The target is the cobalamin biosynthesis protein CbiX from a Betaproteobacteria bacterium.

Target sequence: MNSSKALQDHQRPAIVLLAHGSKNTAWREPFDRFIADLQTDPELPVIRLAFIEHCEPLLEDVLEVLFTQKCQTIHIQPLLISGGFHLEVDVPTRLQHWRESHPEIDISLDKVLLEHALMRQAIRTIVKQQ

Starting minibinder sequence: SEAEDRTYRSLREARELIRELARRRGPGDPVVRALREKLKAAASLFGRLLDAGATDFSEADRRFREAARQAREALQ

The two are predicted to dock like this:
């Protein structure tokens, strides 16, 4: 059968997982393992890892690649517990500028992990384990 | 991977130089437009390689570096 991923190039949203980044290469290793694991699942959409700063790839670099692949919708999920300056000012400002140059693409920025009910439930479960 | 990371860096360098050239000469300048098309084509190739699970990005990286070189030359 033809791969469903071949049909996804212009129909499905792409997901960008957005981590803070660090100059310490060991810091990113858990993120690299996570993305590699996600990418083995054929039922998930295209998923890319990007960083706010300090290491490659940066958010805009990933957005540029996805744009040339004619993704109609990009969903950005921060991999941050809380947002602070980056999610209140920095990232939204950078996305606004990027959208002005690329008006045809639909980009959304999701909430930080602590604001997701599923993440809260996972933390609650971990805490209940003595 | 290091190869993937290096290729993203080449993309960014090319993009930034082309943006600076466009700022200096105007976005409609023929050289600017040609370099923007080169950037788009290289980024498209890179995206296809990423989707295919490739481990060799040297052709995309080369195209980004060539676009950056041409942009830098035009800024002289």
């Amino acid at each position: 059968m033809n791969s469903s991923k071949a049909l996804q190039d212009h129909q499905r949203p792409a997901i960008v997982l957005l981590a803070h980044g660090s100059k310490n290469t060991a810091w990113r290793e858990p993120f690299d393992r996570f993305i590699a694991d996600l990418q083995t699942d054929p039922e998930l959409p295209v998923i890319r890892l990007a960083f706010i700063e300090h290491c490659e790839p940066l958010l805009e670099d990933v957005l540029e690649v996805l744009f040339t692949q004619k993704c109609q919708t990009i969903h950005i999920q921060p991999l941050l517990i809380s947002g602070g300056f980056h999610l209140e000012v920095d990232v939204p400002t950078r996305l606004q500028h990027w959208r002005e140059s690329h008006p045809e693409i639909d980009i959304s920025l999701d909430k930080v992990l602590l604001e997701h009910a599923l993440m809260r439930q996972a933390i609650r479960t971990i805490v209940k384990q003595q | 991977s290091e190869a993937e990371d290096r290729t993203y860096r080449s993309l960014r360098e090319a993009r930034e130089l082309i943006r600076e050239l466009a700022r200096r000469r105007g976005p409609g300048d023929p050289v600017v437009r040609a370099l923007r098309e080169k950037l788009k084509a290289a980024a498209s190739l890179f995206g296809r390689l990423l989707d295919a699970g490739a481990t060799d990005f040297s052709e995309a990286d080369r195209r980004f570096r060539e676009a950056a070189r041409q942009a830098r030359e035009a800024l002289q």

All structures and binding effects described here are predicted by computation; none has been measured in a laboratory.

Round 1 applies R12H/L39F to the starting design, and the predicted effect is large and positive. On binder helix 1, Arg12 forms salt bridges with target Glu56 and Asp61. The shorter His12 hydrogen-bonds to Asp61, while binder Arg9 takes over the Glu56 bridge. On helix 2, Phe39 reaches target Glu64, where Leu39 has no steady contact, and binder Leu11 shifts from Glu64 to Asp61. Either substitution could explain the gain, which comes even though binder Leu50 loses its packing on target Arg48. This variant becomes the current lead.

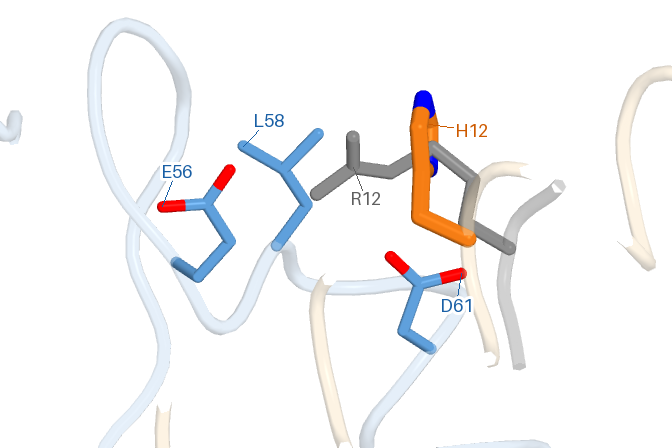
R12H beside target Glu56, Leu58 and Asp61, with the old side chain in gray, the new one in orange and target residues in blue. Throughout, dashed lines are the polar contacts of just the one model drawn; the description keeps to bonds found in a majority of the models.

Round 2 tries Y8L/H12R, with a strongly negative predicted effect. In the current lead, Tyr8 lies against target Pro57, Asp61 and Val62, and His12 bonds to Asp61; the variant cannot be placed reliably on the target. Losing the broad aromatic ring may be costly, but the return to Arg12 could also contribute. Neither substitution is kept.

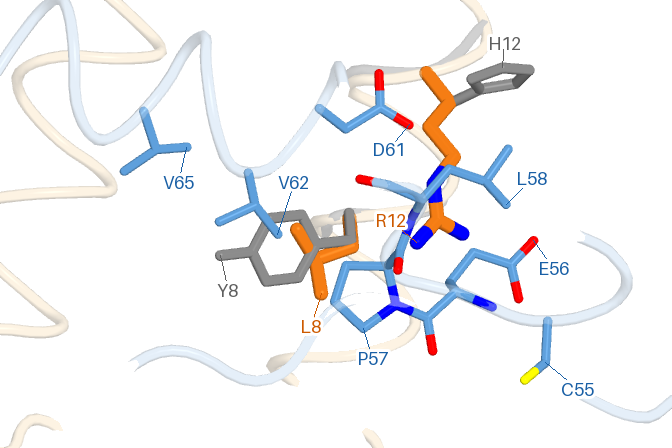
Y8L/H12R laid onto the earlier pose, near target Glu56, Pro57, Leu58, Asp61 and Val62.

For H12K/S44N in round 3, the predicted effect is large and negative. Lys12 only grazes target Leu58 and Asp61, without the histidine's hydrogen bond, and binder Arg15 loses its packing on target Glu60. Asn44 bonds to target Thr68 but lacks Ser44's backbone hydrogen bond to Gln69. Positive charge alone seems insufficient at position 12, although the two substitutions are not separated. The current lead stands.

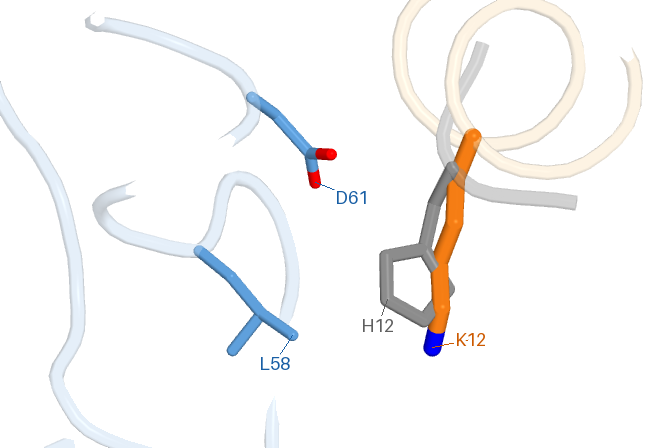
H12K beside target Leu58 and Asp61.

Round 4 tests D5N/A43K, and the predicted effect is strongly negative. Asn5 removes the charge that pairs with target Arg28, while Lys43 puts a long, charged chain where alanine sits against target Thr68. Crowding at position 43 is plausible, but there is no dependable model of the complex to show it. The pair is dropped.

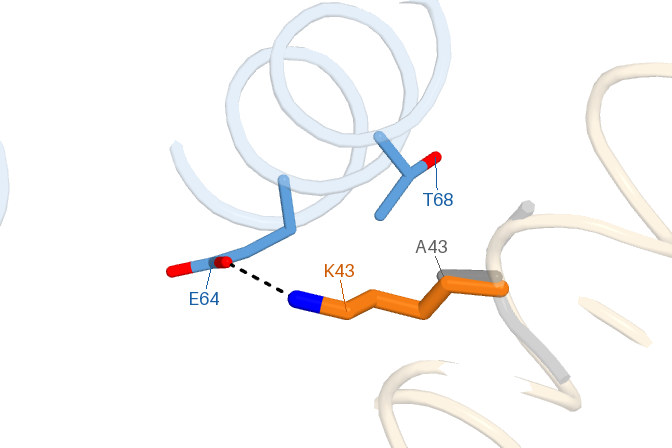
A43K near target Glu64 and Thr68.

In round 5, S44L/L50P has a large negative predicted effect and is discarded. Ser44 makes backbone hydrogen bonds to target Thr68 and Gln69, whereas Leu50 only brushes target Arg48 and Val65. The variant's placement is uncertain. Proline may distort helix 2, and leucine may be too bulky for the close approach at position 44.

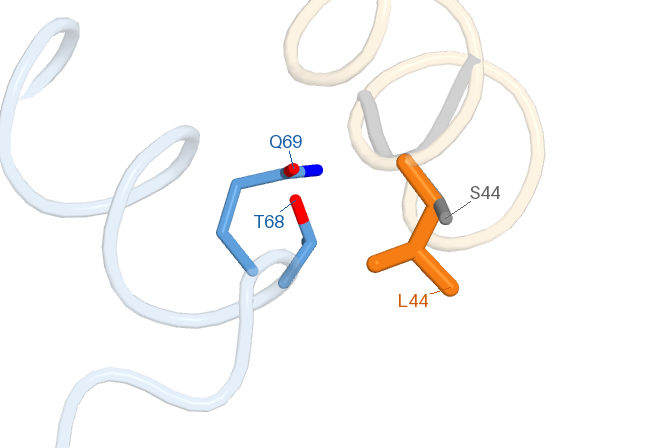
S44L laid onto the earlier pose, beside target Thr68 and Gln69.

Round 6 introduces R9M/F39Q, for a negative predicted effect. Met9 still rests on target Glu56 but cannot form arginine's salt bridge, and Gln39 hardly reaches target Glu64, against which the phenylalanine packs. Both losses undo contacts gained in round 1, and either may matter. The current lead is unchanged.

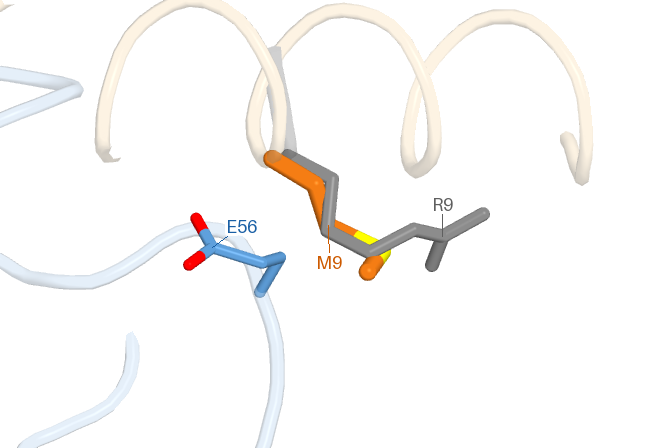
R9M beside target Glu56.

With L11N/F39K in round 7, the predicted effect is strongly negative. Leu11 and Phe39 pack against target Asp61 and Glu64, respectively, and their polar replacements yield no reliable pose. Although lysine could in principle pair with Glu64, this patch appears to prefer nonpolar cover. Both substitutions are rejected.

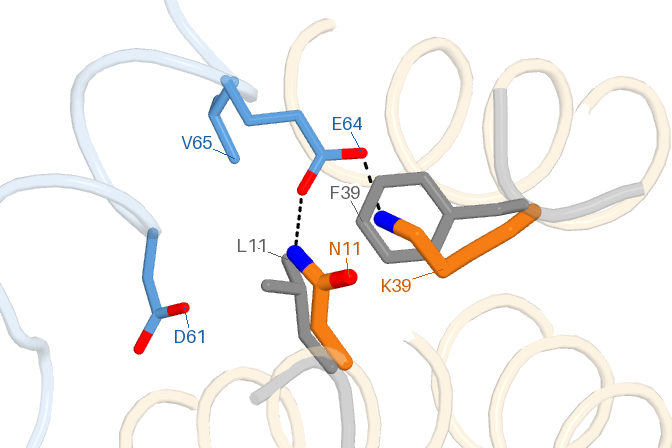
L11N/F39K near target Asp61, Glu64 and Val65.

Round 8 makes D5S/K40R, and the predicted effect is positive. Ser5 gives up the salt bridge to target Arg28 and only skims Glu56. Arg40 packs against target Phe67 and Thr68, where lysine makes just a glancing contact with Thr68. The broad guanidinium group may supply the gain, and the Arg28 bridge appears dispensable here. Both substitutions enter the current lead.

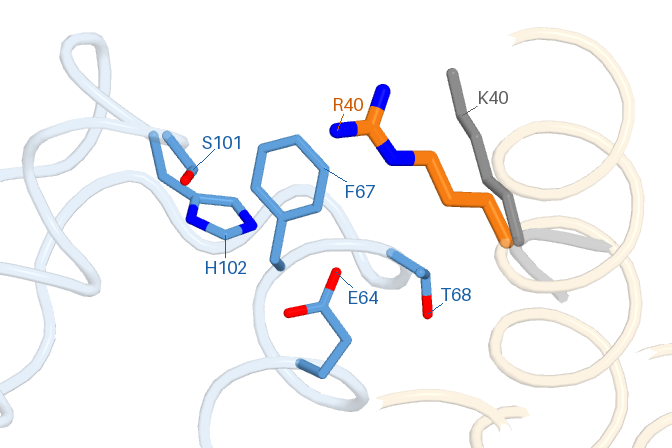
K40R with target Glu64, Phe67, Thr68, Ser101 and His102.

Round 9 brings F46V/A67I, whose predicted effect is positive. Val46 keeps the phenylalanine's contact with target Val65, while binder position 67, on helix 3, has no steady target contact before or after. Binder Tyr8 now reaches Val65 and Leu50 regains target Arg48, though binder Arg40 and Ala43 loosen from target Thr68. The helices may be settling differently against the target, through either substitution. This becomes the current lead.

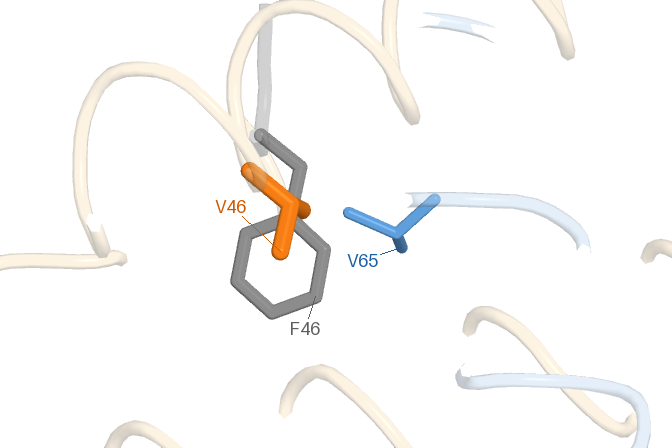
F46V beside target Val65.

In round 10, H12K/A43Y gives a large negative predicted effect and is not kept. It removes the histidine that packs on target Leu58 and bonds to Asp61, and adds a large ring where Ala43 lightly touches target Val65 and Thr68. No trustworthy pose emerges. The result fits both a preference for histidine and a shortage of room at position 43.

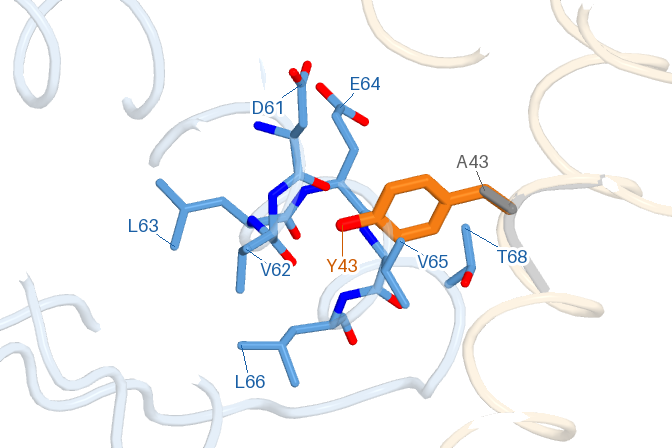
A43Y laid onto the earlier pose, among target residues including Glu64, Val65 and Thr68.

Round 11 tests R19E/L50I, and the predicted effect is neutral. Binder position 19 has no steady target contact with either charge. Ile50 touches target Arg48 more lightly than leucine does, at no evident cost. The current lead stays.

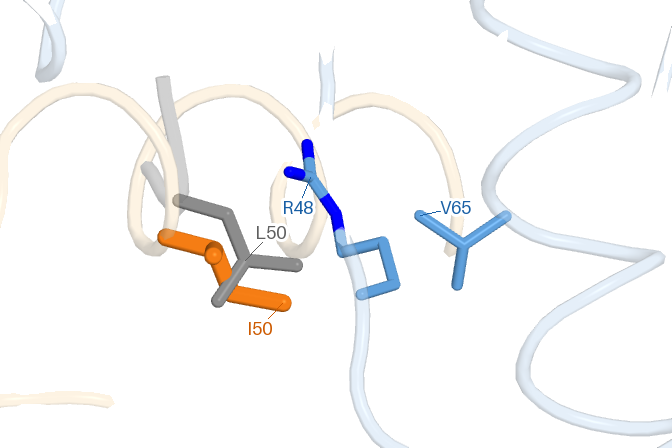
L50I near target Arg48 and Val65.

For L11A/R40Y in round 12, the predicted effect is strongly negative. Alanine trims the side chain that packs on target Asp61, and tyrosine replaces an arginine that by now only grazes target Thr68. The variant has no reliable placement and is dropped. As in round 7, losing Leu11 may matter, but a poorly fitting ring at position 40 is also possible.

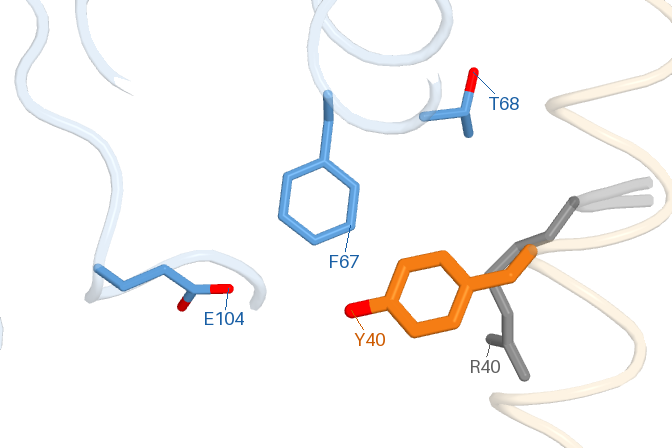
R40Y near target Phe67, Thr68 and Glu104.

Round 13, R6Q/L50I, has an essentially neutral predicted effect. Neither Arg6 nor Gln6 engages the target steadily, and Ile50 packs against target Arg48 as leucine does. The current lead is retained.

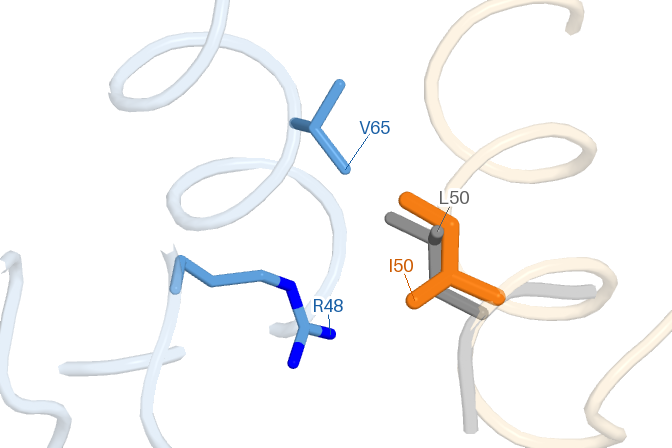
L50I with target Arg48 and Val65.

In round 14, the predicted effect of R48K/L50I is neutral. The binder's own residue 48 only brushes target Gln69, whether arginine or lysine, and Ile50 maintains the packing on the target's Arg48. Neither conservative substitution is carried forward.

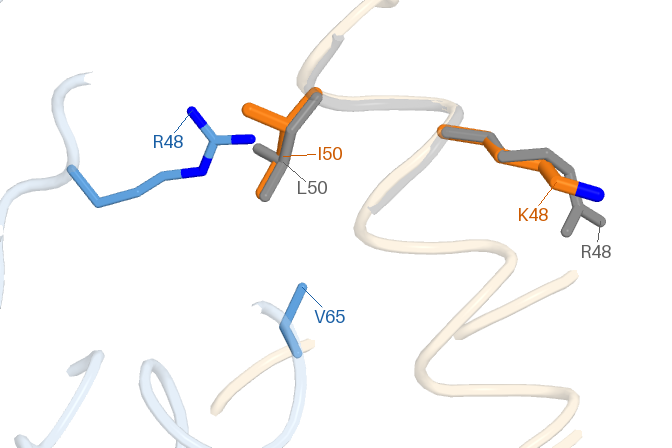
Binder substitutions R48K/L50I, shown with target Arg48 and Val65.

Round 15 tries S10Y/L50I, with no appreciable predicted effect. Tyr10, like serine, finds no steady target contact despite its size, and Ile50 sits loosely by target Arg48. The current lead keeps Ser10 and Leu50, though leucine and isoleucine look interchangeable at position 50.

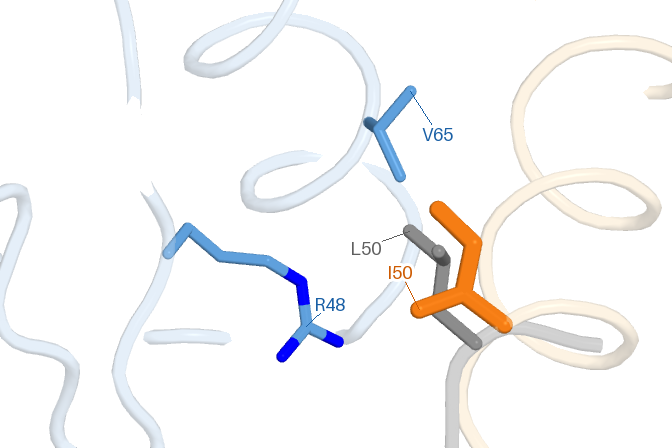
L50I beside target Arg48 and Val65.

With A34E/R48K in round 16, the predicted effect is neutral. Binder position 34 has no lasting target contact in either form, and Lys48 keeps the same faint contact with target Gln69. The current lead remains as it is.

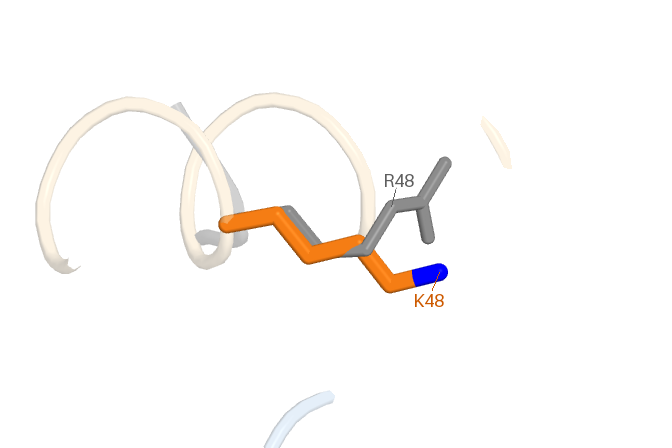
R48K on the binder, with no target residue close enough to be drawn.

Round 17 introduces H12I/A43E, and the predicted effect is large and negative. Isoleucine cannot make histidine's hydrogen bond to target Asp61. Glu43 adds bulk near target Val65 and Thr68, and negative charge near Glu64. Either could be responsible, but the complex is too uncertain to tell, and the pair is discarded.

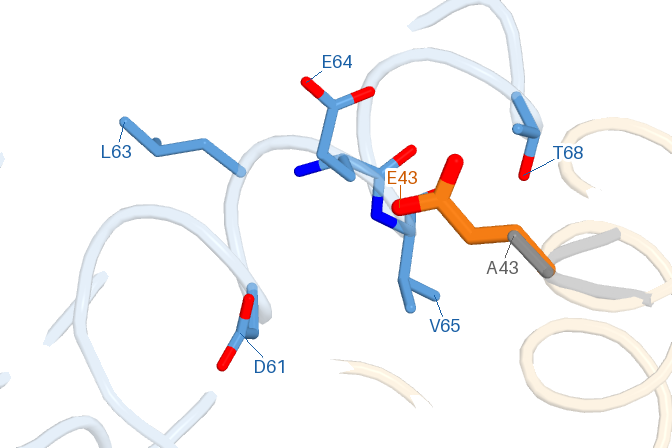
A43E laid onto the earlier pose, near target Asp61, Glu64, Val65 and Thr68.

In round 18, R9E/R15K has a negative predicted effect and is not adopted. Glu9 still touches target Glu56, but a salt bridge gives way to like charges. Lys15 preserves the bridge to target Asp61 while losing arginine's packing on Glu60 and Glu64, and binder His12 slips off target Leu58. The lost Glu56 bridge echoes round 6, though the reduced packing may also count.

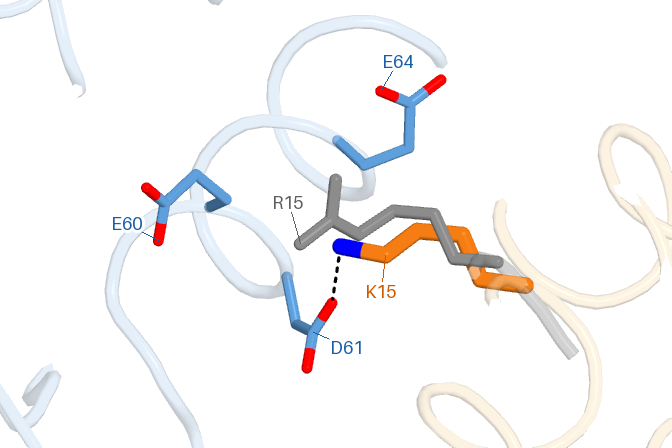
R15K beside target Glu60, Asp61 and Glu64.

The best design overall is the lead from round 9, carrying D5S/R12H/L39F/K40R/F46V/A67I. Relative to the start, the predicted effect is large and positive, and the interface is modelled with confidence.

Final sequence: SEAESRTYRSLHEARELIRELARRRGPGDPVVRALREKFRAAASLVGRLLDAGATDFSEADRRFREIARQAREALQ

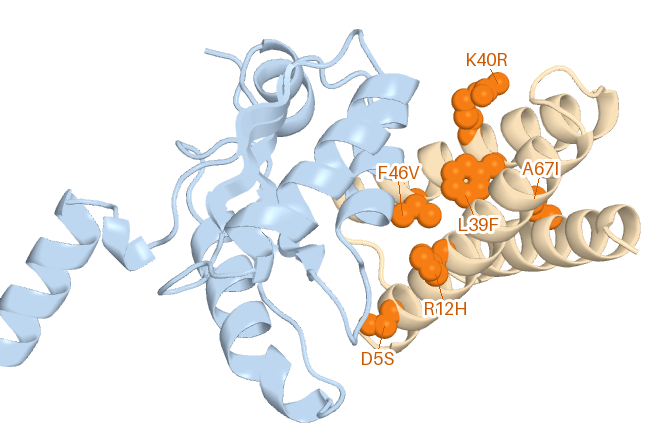
The final complex, with the target in pale blue, the binder in pale orange and side chains that differ from the start as orange spheres.

The predictions favor a binder whose first helix meets the target's acidic stretch with both charge and packing. Binder Arg9 pairs with target Glu56, His12 hydrogen-bonds to Asp61, and Arg15 bridges to Asp61 while lying across Glu60 and Glu64. The binder's aromatic Tyr8 covers target Pro57, Val62 and Val65, and its nonpolar Leu11 rests on Asp61.

On binder helix 2, they favor an aromatic Phe39 against target Glu64, a compact Val46 against Val65, and small residues at 43, 44 and 47, where the helix passes close to target Thr68 and Gln69. Leucine or isoleucine suits position 50, beside binder Asp51, which is never varied and engages target Arg48 and Gln69. Binder Ser5, Arg40 and Ile67 accompany predicted gains, but the final contacts do not explain their roles.

Because substitutions come in pairs, these individual preferences are inferences. The predictions argue against replacing Tyr8 or His12, removing the positive charge at 9, giving up nonpolar bulk at 11 or 39, enlarging 43 or 44, or putting proline into helix 2. The substitutions tried at peripheral binder positions 6, 10, 19, 34 and 48 make little predicted difference.